# Fitting a nanobody to a tyrosine site on an SRPBCC family protein

A tyrosine on one of the target's helices is the landmark of this site, offering an aromatic ring to lean on and a hydroxyl for hydrogen bonding, with leucines and lysines nearby. The target is an SRPBCC family protein from Bacteroidota, possibly a single domain of it, and the binder is a 116-residue nanobody. All structures and binding effects here come from computation, with no experimental measurement behind them.

Target sequence: MKMIYKVSQKFTFKCSTEKLWNLITSPECLELFHPFCKENKVLLWDSAENKKDYIIYLNGLKYYREFFRWEEKKYFELFIGKLNGKKSKVKWKIMHSTKKDHTILEIEVFPYRTSKIPKFIIYSLVFAIYIKPMLKKYLKSVLRGINWYLNNKSPVPKSHFGNHSWFE

Starting nanobody: QVQLVESGGGLVQPGGRLRLSCAASGFVWRIRMVQWYRQSPGTERELVAAIDLPIDDTDYGDSVKGRFTISRDNAKTTVYLEMNSLKPEDTATYYCSAQYGRLKYWGRGTQVTVSS

Predicted complex (target, then binder):
Amino acid sequence: MKMIYKVSQKFTFKCSTEKLWNLITSPECLELFHPFCKENKVLLWDSAENKKDYIIYLNGLKYYREFFRWEEKKYFELFIGKLNGKKSKVKWKIMHSTKKDHTILEIEVFPYRTSKIPKFIIYSLVFAIYIKPMLKKYLKSVLRGINWYLNNKSPVPKSHFGNHSWFE
Amino acid sequence: QVQLVESGGGLVQPGGRLRLSCAASGFVWRIRMVQWYRQSPGTERELVAAIDLPIDDTDYGDSVKGRFTISRDNAKTTVYLEMNSLKPEDTATYYCSAQYGRLKYWGRGTQVTVSS
């Protein structure tokens, strides 16, 4: 049986598509708007399909991002995870809003399945009750951090929208 | 580290215009906020204009709003201050500053003198 485990969150920003895209594609931008980011460092930033960086979360957890699809001013896709570890797929997608001068960003995460949960039925329950809510909380905080930067033109304070046990 | 070099200052008549440049070198990827300040002898340094490079958002001091324009090149390595309708009270040393992470870097300044 093949189930696709996905978590998504979206947010409507009062800004142009160009402004939002420029922010979320700026090198090392996670230090600006990601409330759980301690450090964001570029490893490779050559072309649309040759981009890699890493993030160090507040608790020291280090994840590598490998961008594999990029459509200018529309979306990008990446794999994220520990070096030589299991990877989650992430998509950041810009959508036009029906409201004038507004832009929608949706972040979708397809998390890897931990091997520590042996039964499919038990995993589906753990996903629905624990994993999905935790990821939604995380994604909401990141999106609110983007809104913070757009409004304040300063890096978001650490854990500004609440703590997250996975990343602090 | 980041180095900033201002240029384009000089002597101009009232009503004239000048364009200042602030060229950045070094690890320019992390430059976030670039600001122009000015200072006349015996006064405090005054914020003139600012640009937030990640979002291309601009802001201006009240005394120059409508007369000055801050902009940047496509590579985001040079920031400009277009100064129009210059007045004698705009006479000052103009400084460029750049925010890089939590650090703030300053240029050496360029003199603008508005006099008949």

Numbering is sequential along each chain and follows no antibody scheme. In the starting model, the binder's CDR2 surrounds that tyrosine, Tyr149, and reaches the target's Lys19 and Lys153, while CDR1 touches the target's Glu28 and Val42. Each variant is compared with the parent sequence, meaning the best design so far. All substitutions are in the binder.

## Trp29 to Pro

Predicted affinity falls. Trp29 in CDR1 rests against the target's Val42, and with proline the model finds no reliable binding position. Proline offers much less hydrophobic surface and also constrains the backbone, so either effect could be responsible. Trp29 stays.

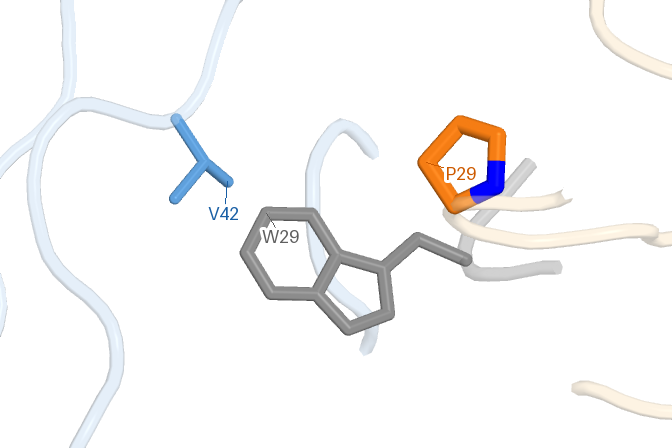
Trp29 to Pro beside the target's Val42, with the old side chain in gray, the new one in orange and target residues in blue. In every panel, a dashed line is a polar contact in that particular model; the discussion ignores those that don't recur across predictions.

## Met33 to Gln and Pro54 to Ile

This pair is predicted to stabilize the complex. Met33 in CDR1 has no consistent partner, whereas glutamine's amide hydrogen bonds to the backbone of the target's Lys153. In CDR2, Pro54 touches the target's Leu32 and Tyr149 and makes backbone hydrogen bonds with Asn22 and Leu23. Isoleucine instead lies against Leu23 and Ser26.

The variant comes out ahead despite losing some other contacts, including that of Trp29 with the target's Val42. Neither substitution can be credited alone, and both enter the parent sequence.

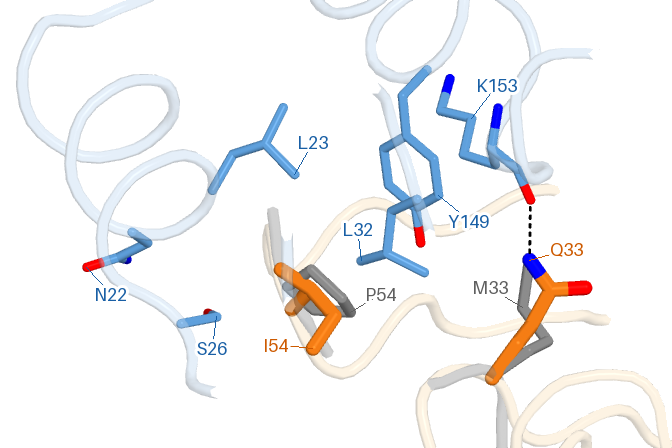
Met33 to Gln and Pro54 to Ile, with the target's Asn22, Leu23, Ser26, Leu32, Tyr149 and Lys153.

## Ile54 to Glu and Asp57 to Glu

Predicted affinity falls sharply, and no dependable pose remains. Glu54 puts a charge where isoleucine meets the target's Leu23, which is probably costly. Asp57, also in CDR2, forms salt bridges with the target's Lys19 and Lys153, and glutamate retains the charge those need. Position 54 is the likelier culprit, though this variant cannot separate them. Neither is kept.

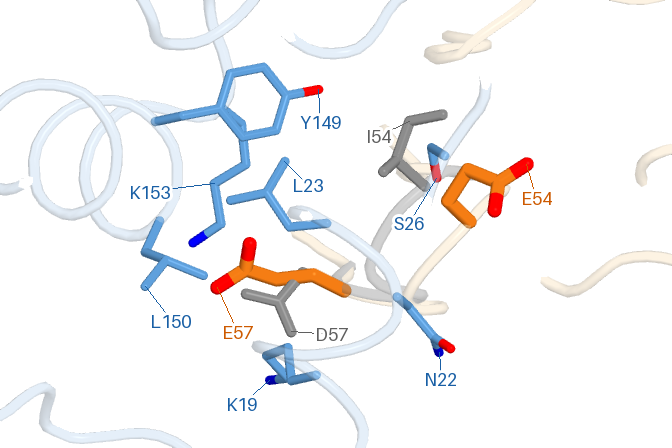
Ile54 to Glu and Asp57 to Glu, laid onto the parent's pose near the target's Lys19, Leu23, Ser26 and Lys153.

## Arg30 to Gly and Arg32 to Asn

Together, these CDR1 substitutions are predicted to be helpful. Arg30 forms a salt bridge with the target's Glu28 but also sits near the like-charged Lys41, and glycine gives up both the attraction and the repulsion. Asn32 keeps arginine's contact with the target's Leu32 and trades a hydrogen bond to the Lys153 backbone for one to Tyr149.

Elsewhere, Trp29 regains the target's Val42, and Arg102 in CDR3 engages the target's Pro155 and the backbone of Val156. The shorter side chains may let the binder settle more snugly. Both are carried forward.

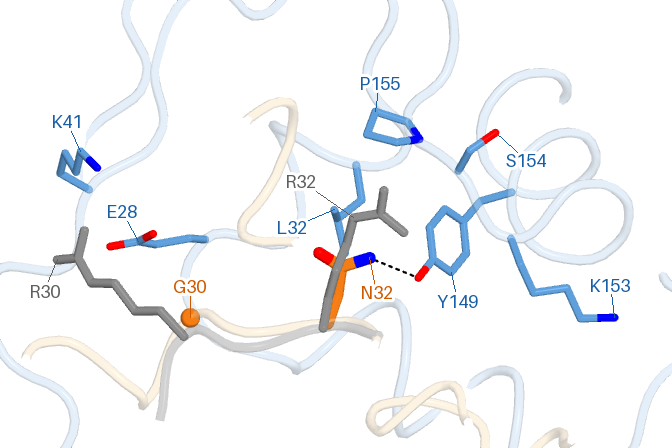
Arg30 to Gly and Arg32 to Asn, with the target's Glu28, Leu32, Lys41, Tyr149 and Lys153.

## Asp52 to Ser and Asp57 to Ala

The pair is predicted to destabilize the complex severely, leaving its geometry uncertain. Asp52 in CDR2 hydrogen bonds to the target's Tyr149 and touches Lys153, while Asp57 pairs with Lys19 and Lys153. Stripping both negative charges from beside these lysines is a plausible cause. The parent sequence is unchanged.

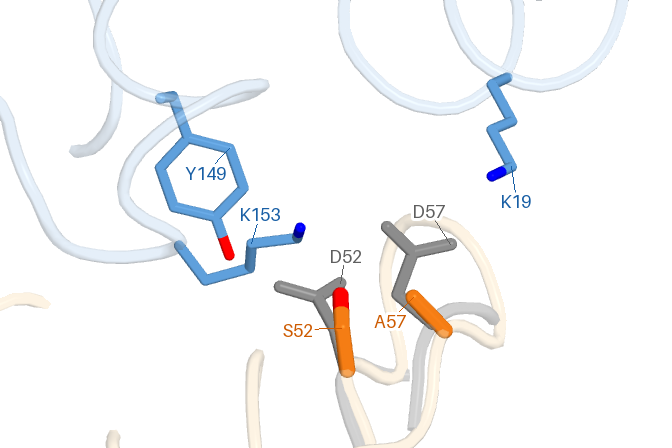
Asp52 to Ser and Asp57 to Ala, overlaid on the parent's pose with the target's Lys19, Tyr149 and Lys153.

## Asp57 to Glu

On its own, this substitution is predicted to be harmless, with no clear gain. Glutamate preserves the salt bridges to the target's Lys19 and Lys153, whose flexible side chains can presumably accommodate its extra length. That points to Glu54 as the trouble in the earlier pair, although the parent has changed since then. Asp57 stays.

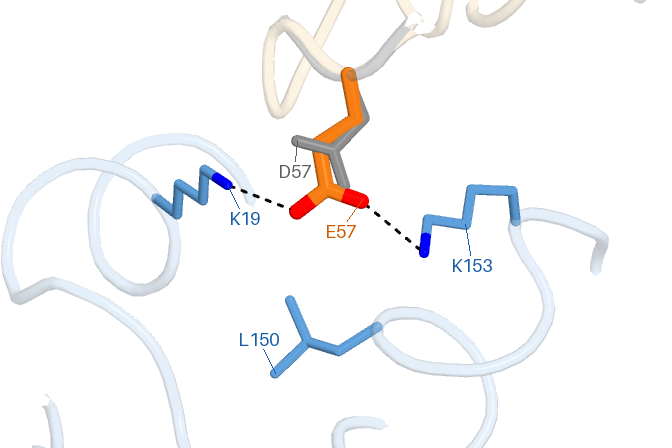
Asp57 to Glu, with the target's Lys19, Leu150 and Lys153.

## Asn32 to Gln

Predicted affinity falls a long way. Glutamine still touches the target's Leu32 but loses the hydrogen bond to Tyr149. The binder's Asp52 also loses contact with the target's Lys153, as does Arg102 with Pro155. The amide is the same, only one methylene farther out, so exact placement of the polar group seems to matter here. Asn32 is retained.

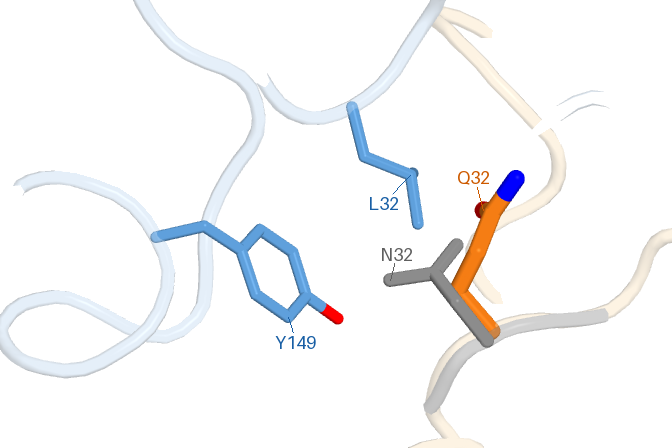
Asn32 to Gln beside the target's Leu32 and Tyr149.

## Asp52 to Val and Asp57 to Tyr

This combination is predicted to be very harmful, and the binder cannot be placed with confidence. Valine's side chain cannot hydrogen bond to the target's Tyr149, and tyrosine cannot form salt bridges with Lys19 and Lys153. As with serine and alanine, both acids disappear at once, so their separate importance is unresolved. Both substitutions are dropped.

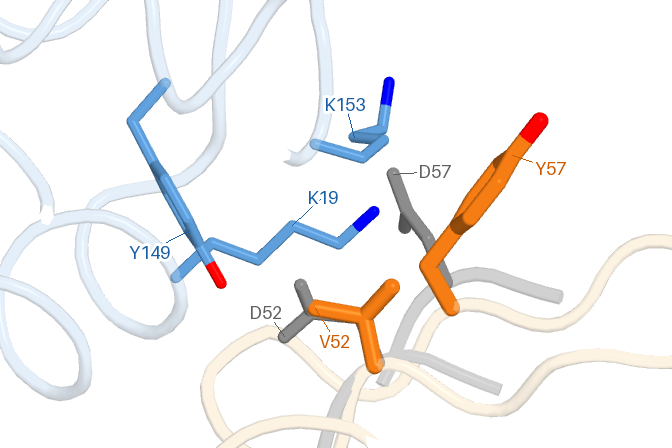
Asp52 to Val and Asp57 to Tyr, with the target's Lys19, Tyr149 and Lys153.

## Asp52 to Phe and Arg102 to Met

The result is a steep fall in predicted affinity, with no trustworthy pose. In the parent, Arg102 hydrogen bonds to the backbone of the target's Glu31 and Val156 and lies along Pro155 and Lys158. Methionine is long but has no side-chain donors, and phenylalanine cannot reproduce the hydrogen bond from Asp52 to the target's Tyr149. Either loss could contribute, and neither substitution is adopted.

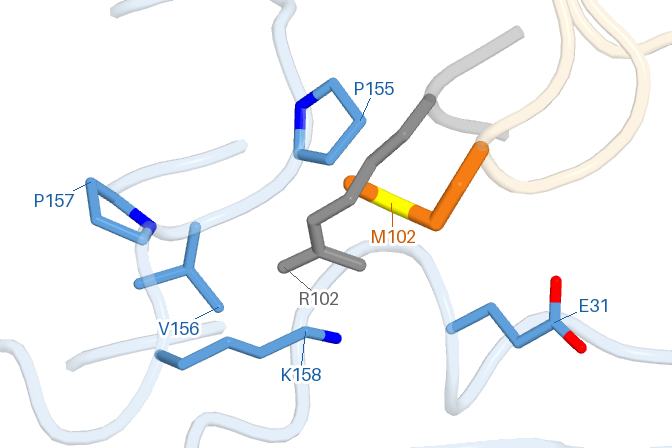
Arg102 to Met, with the target's Glu31, Pro155, Val156 and Lys158.

## Ile54 to Asn and Arg102 to Ile

These substitutions are predicted to destabilize the complex strongly, and the model settles on no convincing arrangement. Ile54 now nestles against the target's Asn22, Leu23 and Ser26, and asparagine would make that contact more polar. Isoleucine at 102 cannot supply arginine's hydrogen bonds to the target backbone. The damage cannot be divided between them, and the parent sequence stands.

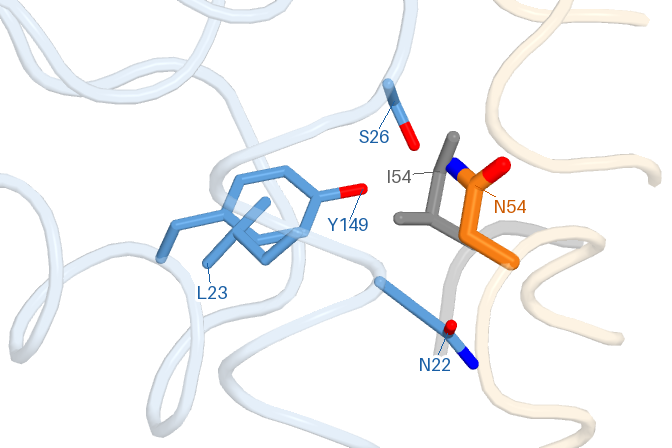
Ile54 to Asn, superimposed on the parent's pose with the target's Asn22, Leu23, Ser26 and Tyr149.

## Asp52 to Tyr and Arg102 to Ile

Predicted affinity falls heavily, though this variant keeps a pose to inspect. Ile102 only grazes the target's Glu31, abandoning the loop from Pro155 to Lys158. Tyr52 touches the target's Lys153, but neither it nor the binder's Asn32 hydrogen bonds to Tyr149. A new salt bridge from the binder's Asp59 to Lys153 apparently does not compensate. The pair is discarded.

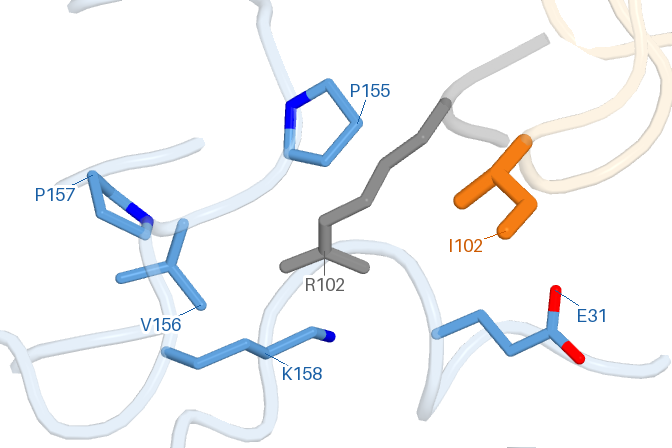
Arg102 to Ile, with the target's Glu31, Pro155, Val156 and Lys158.

## Arg102 to Lys

Even this conservative substitution is predicted to be harmful. Lysine keeps the positive charge but makes no lasting contact with the target. Charge alone therefore seems insufficient, and arginine's broad guanidinium group is probably better at reaching the backbone carbonyls of the target's Glu31 and Val156. Arg102 stays.

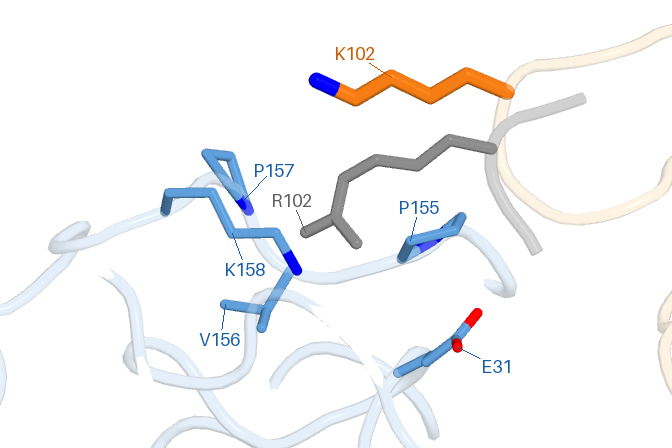
Arg102 to Lys near the target's Glu31, Pro155, Val156 and Lys158.

## Asn32 to His and Ile55 to Leu

Predicted affinity rises substantially. His32 keeps the contact with the target's Leu32 and the hydrogen bond to Tyr149, and it also reaches Pro155. Histidine can place a polar nitrogen about as far out as asparagine does, with a ring for extra surface. In CDR2, Leu55 retains isoleucine's contacts with the target's Lys19, Leu150 and Lys153 and adds Tyr149.

Closer packing at either position could explain the gain, which comes even though Arg102 now lies near the target's like-charged Lys158. Both substitutions join the parent sequence.

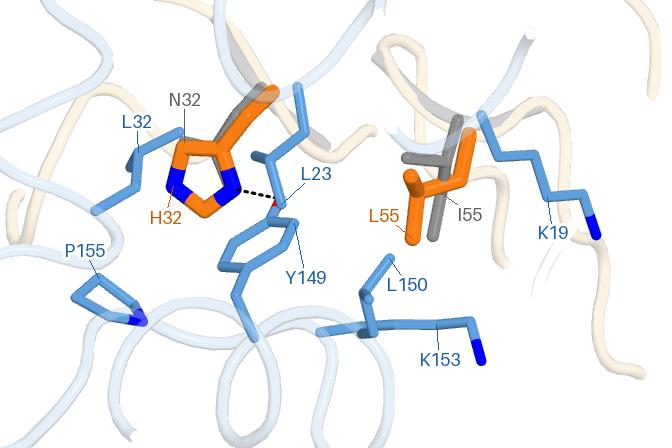
Asn32 to His and Ile55 to Leu, with the target's Lys19, Leu32, Tyr149, Leu150, Lys153 and Pro155.

## Asp52 to Tyr

Predicted affinity is essentially unchanged. Tyr52 gives up aspartate's hydrogen bond to the target's Tyr149 and rests against Lys153, while Leu55 and Asp57 lose some packing. The binder's Asp59 again forms a salt bridge with Lys153, which may offset these losses.

Asp52 is thus replaceable in this parent. That suggests losing Arg102 drove the earlier result with Tyr52, although His32 and Leu55 may also make the site more forgiving. With nothing gained, Asp52 remains.

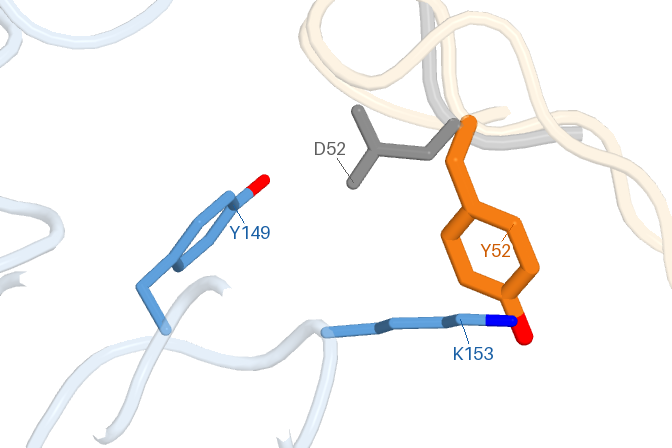
Asp52 to Tyr beside the target's Tyr149 and Lys153.

## Tyr100 to Arg

This CDR3 substitution is predicted to stabilize the complex. Tyr100 hydrogen bonds to the target's Glu28, and arginine turns that contact into a salt bridge. The attraction seems to outweigh the nearby positive charge of the target's Lys41. Glu28 thereby regains an arginine partner, as it once had in Arg30. Arg100 is kept.

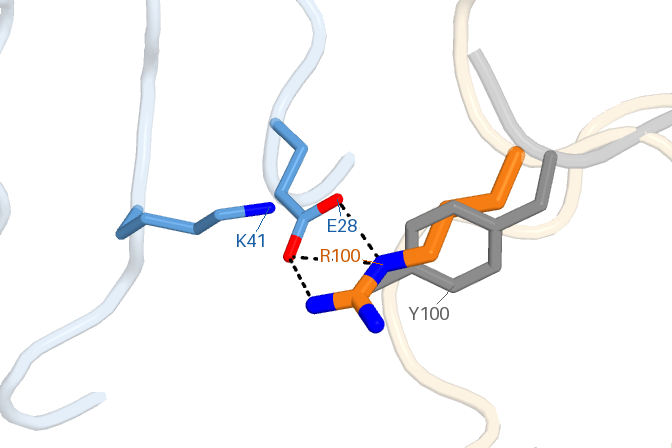
Tyr100 to Arg, with the target's Glu28 and Lys41.

## What this target wants from a binder

The best design carries Gly30, His32, Gln33, Ile54, Leu55 and Arg100. Its predicted affinity is far above that of the starting nanobody, and its interface is modelled with confidence.

Final nanobody: QVQLVESGGGLVQPGGRLRLSCAASGFVWGIHQVQWYRQSPGTERELVAAIDLILDDTDYGDSVKGRFTISRDNAKTTVYLEMNSLKPEDTATYYCSAQRGRLKYWGRGTQVTVSS

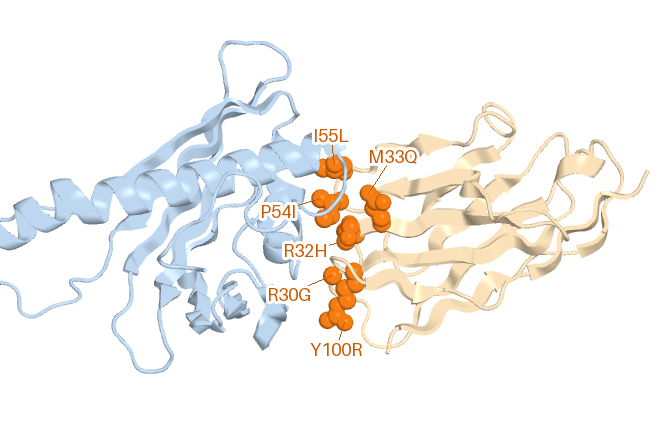
The final complex, with the target in pale blue, the binder in pale orange and side chains that differ from the start as orange spheres.

Around the target's Tyr149, the predictions favor a precisely placed hydrogen-bonding group at binder position 32, as histidine or asparagine provides. They also favor aliphatic residues at 54 and 55, against the target's Leu23 and Leu150 respectively, and Gln33 facing the Lys153 backbone, though these arrived in paired substitutions. Trp29 supplies hydrophobic bulk against the target's Val42 and Trp45.

For charge, the models prefer an acid of either length at 57, between the target's Lys19 and Lys153, and arginine at 100 opposite Glu28. Position 102 appears to need arginine specifically, to hold the target backbone at Val156, whereas 52 accepts aspartate or tyrosine.

The predictions argue against proline at 29, glutamine at 32 and any of the tested replacements for Arg102. On the evidence of paired substitutions, they also disfavor polar or charged residues at 54 and removing the acids at 52 and 57 together.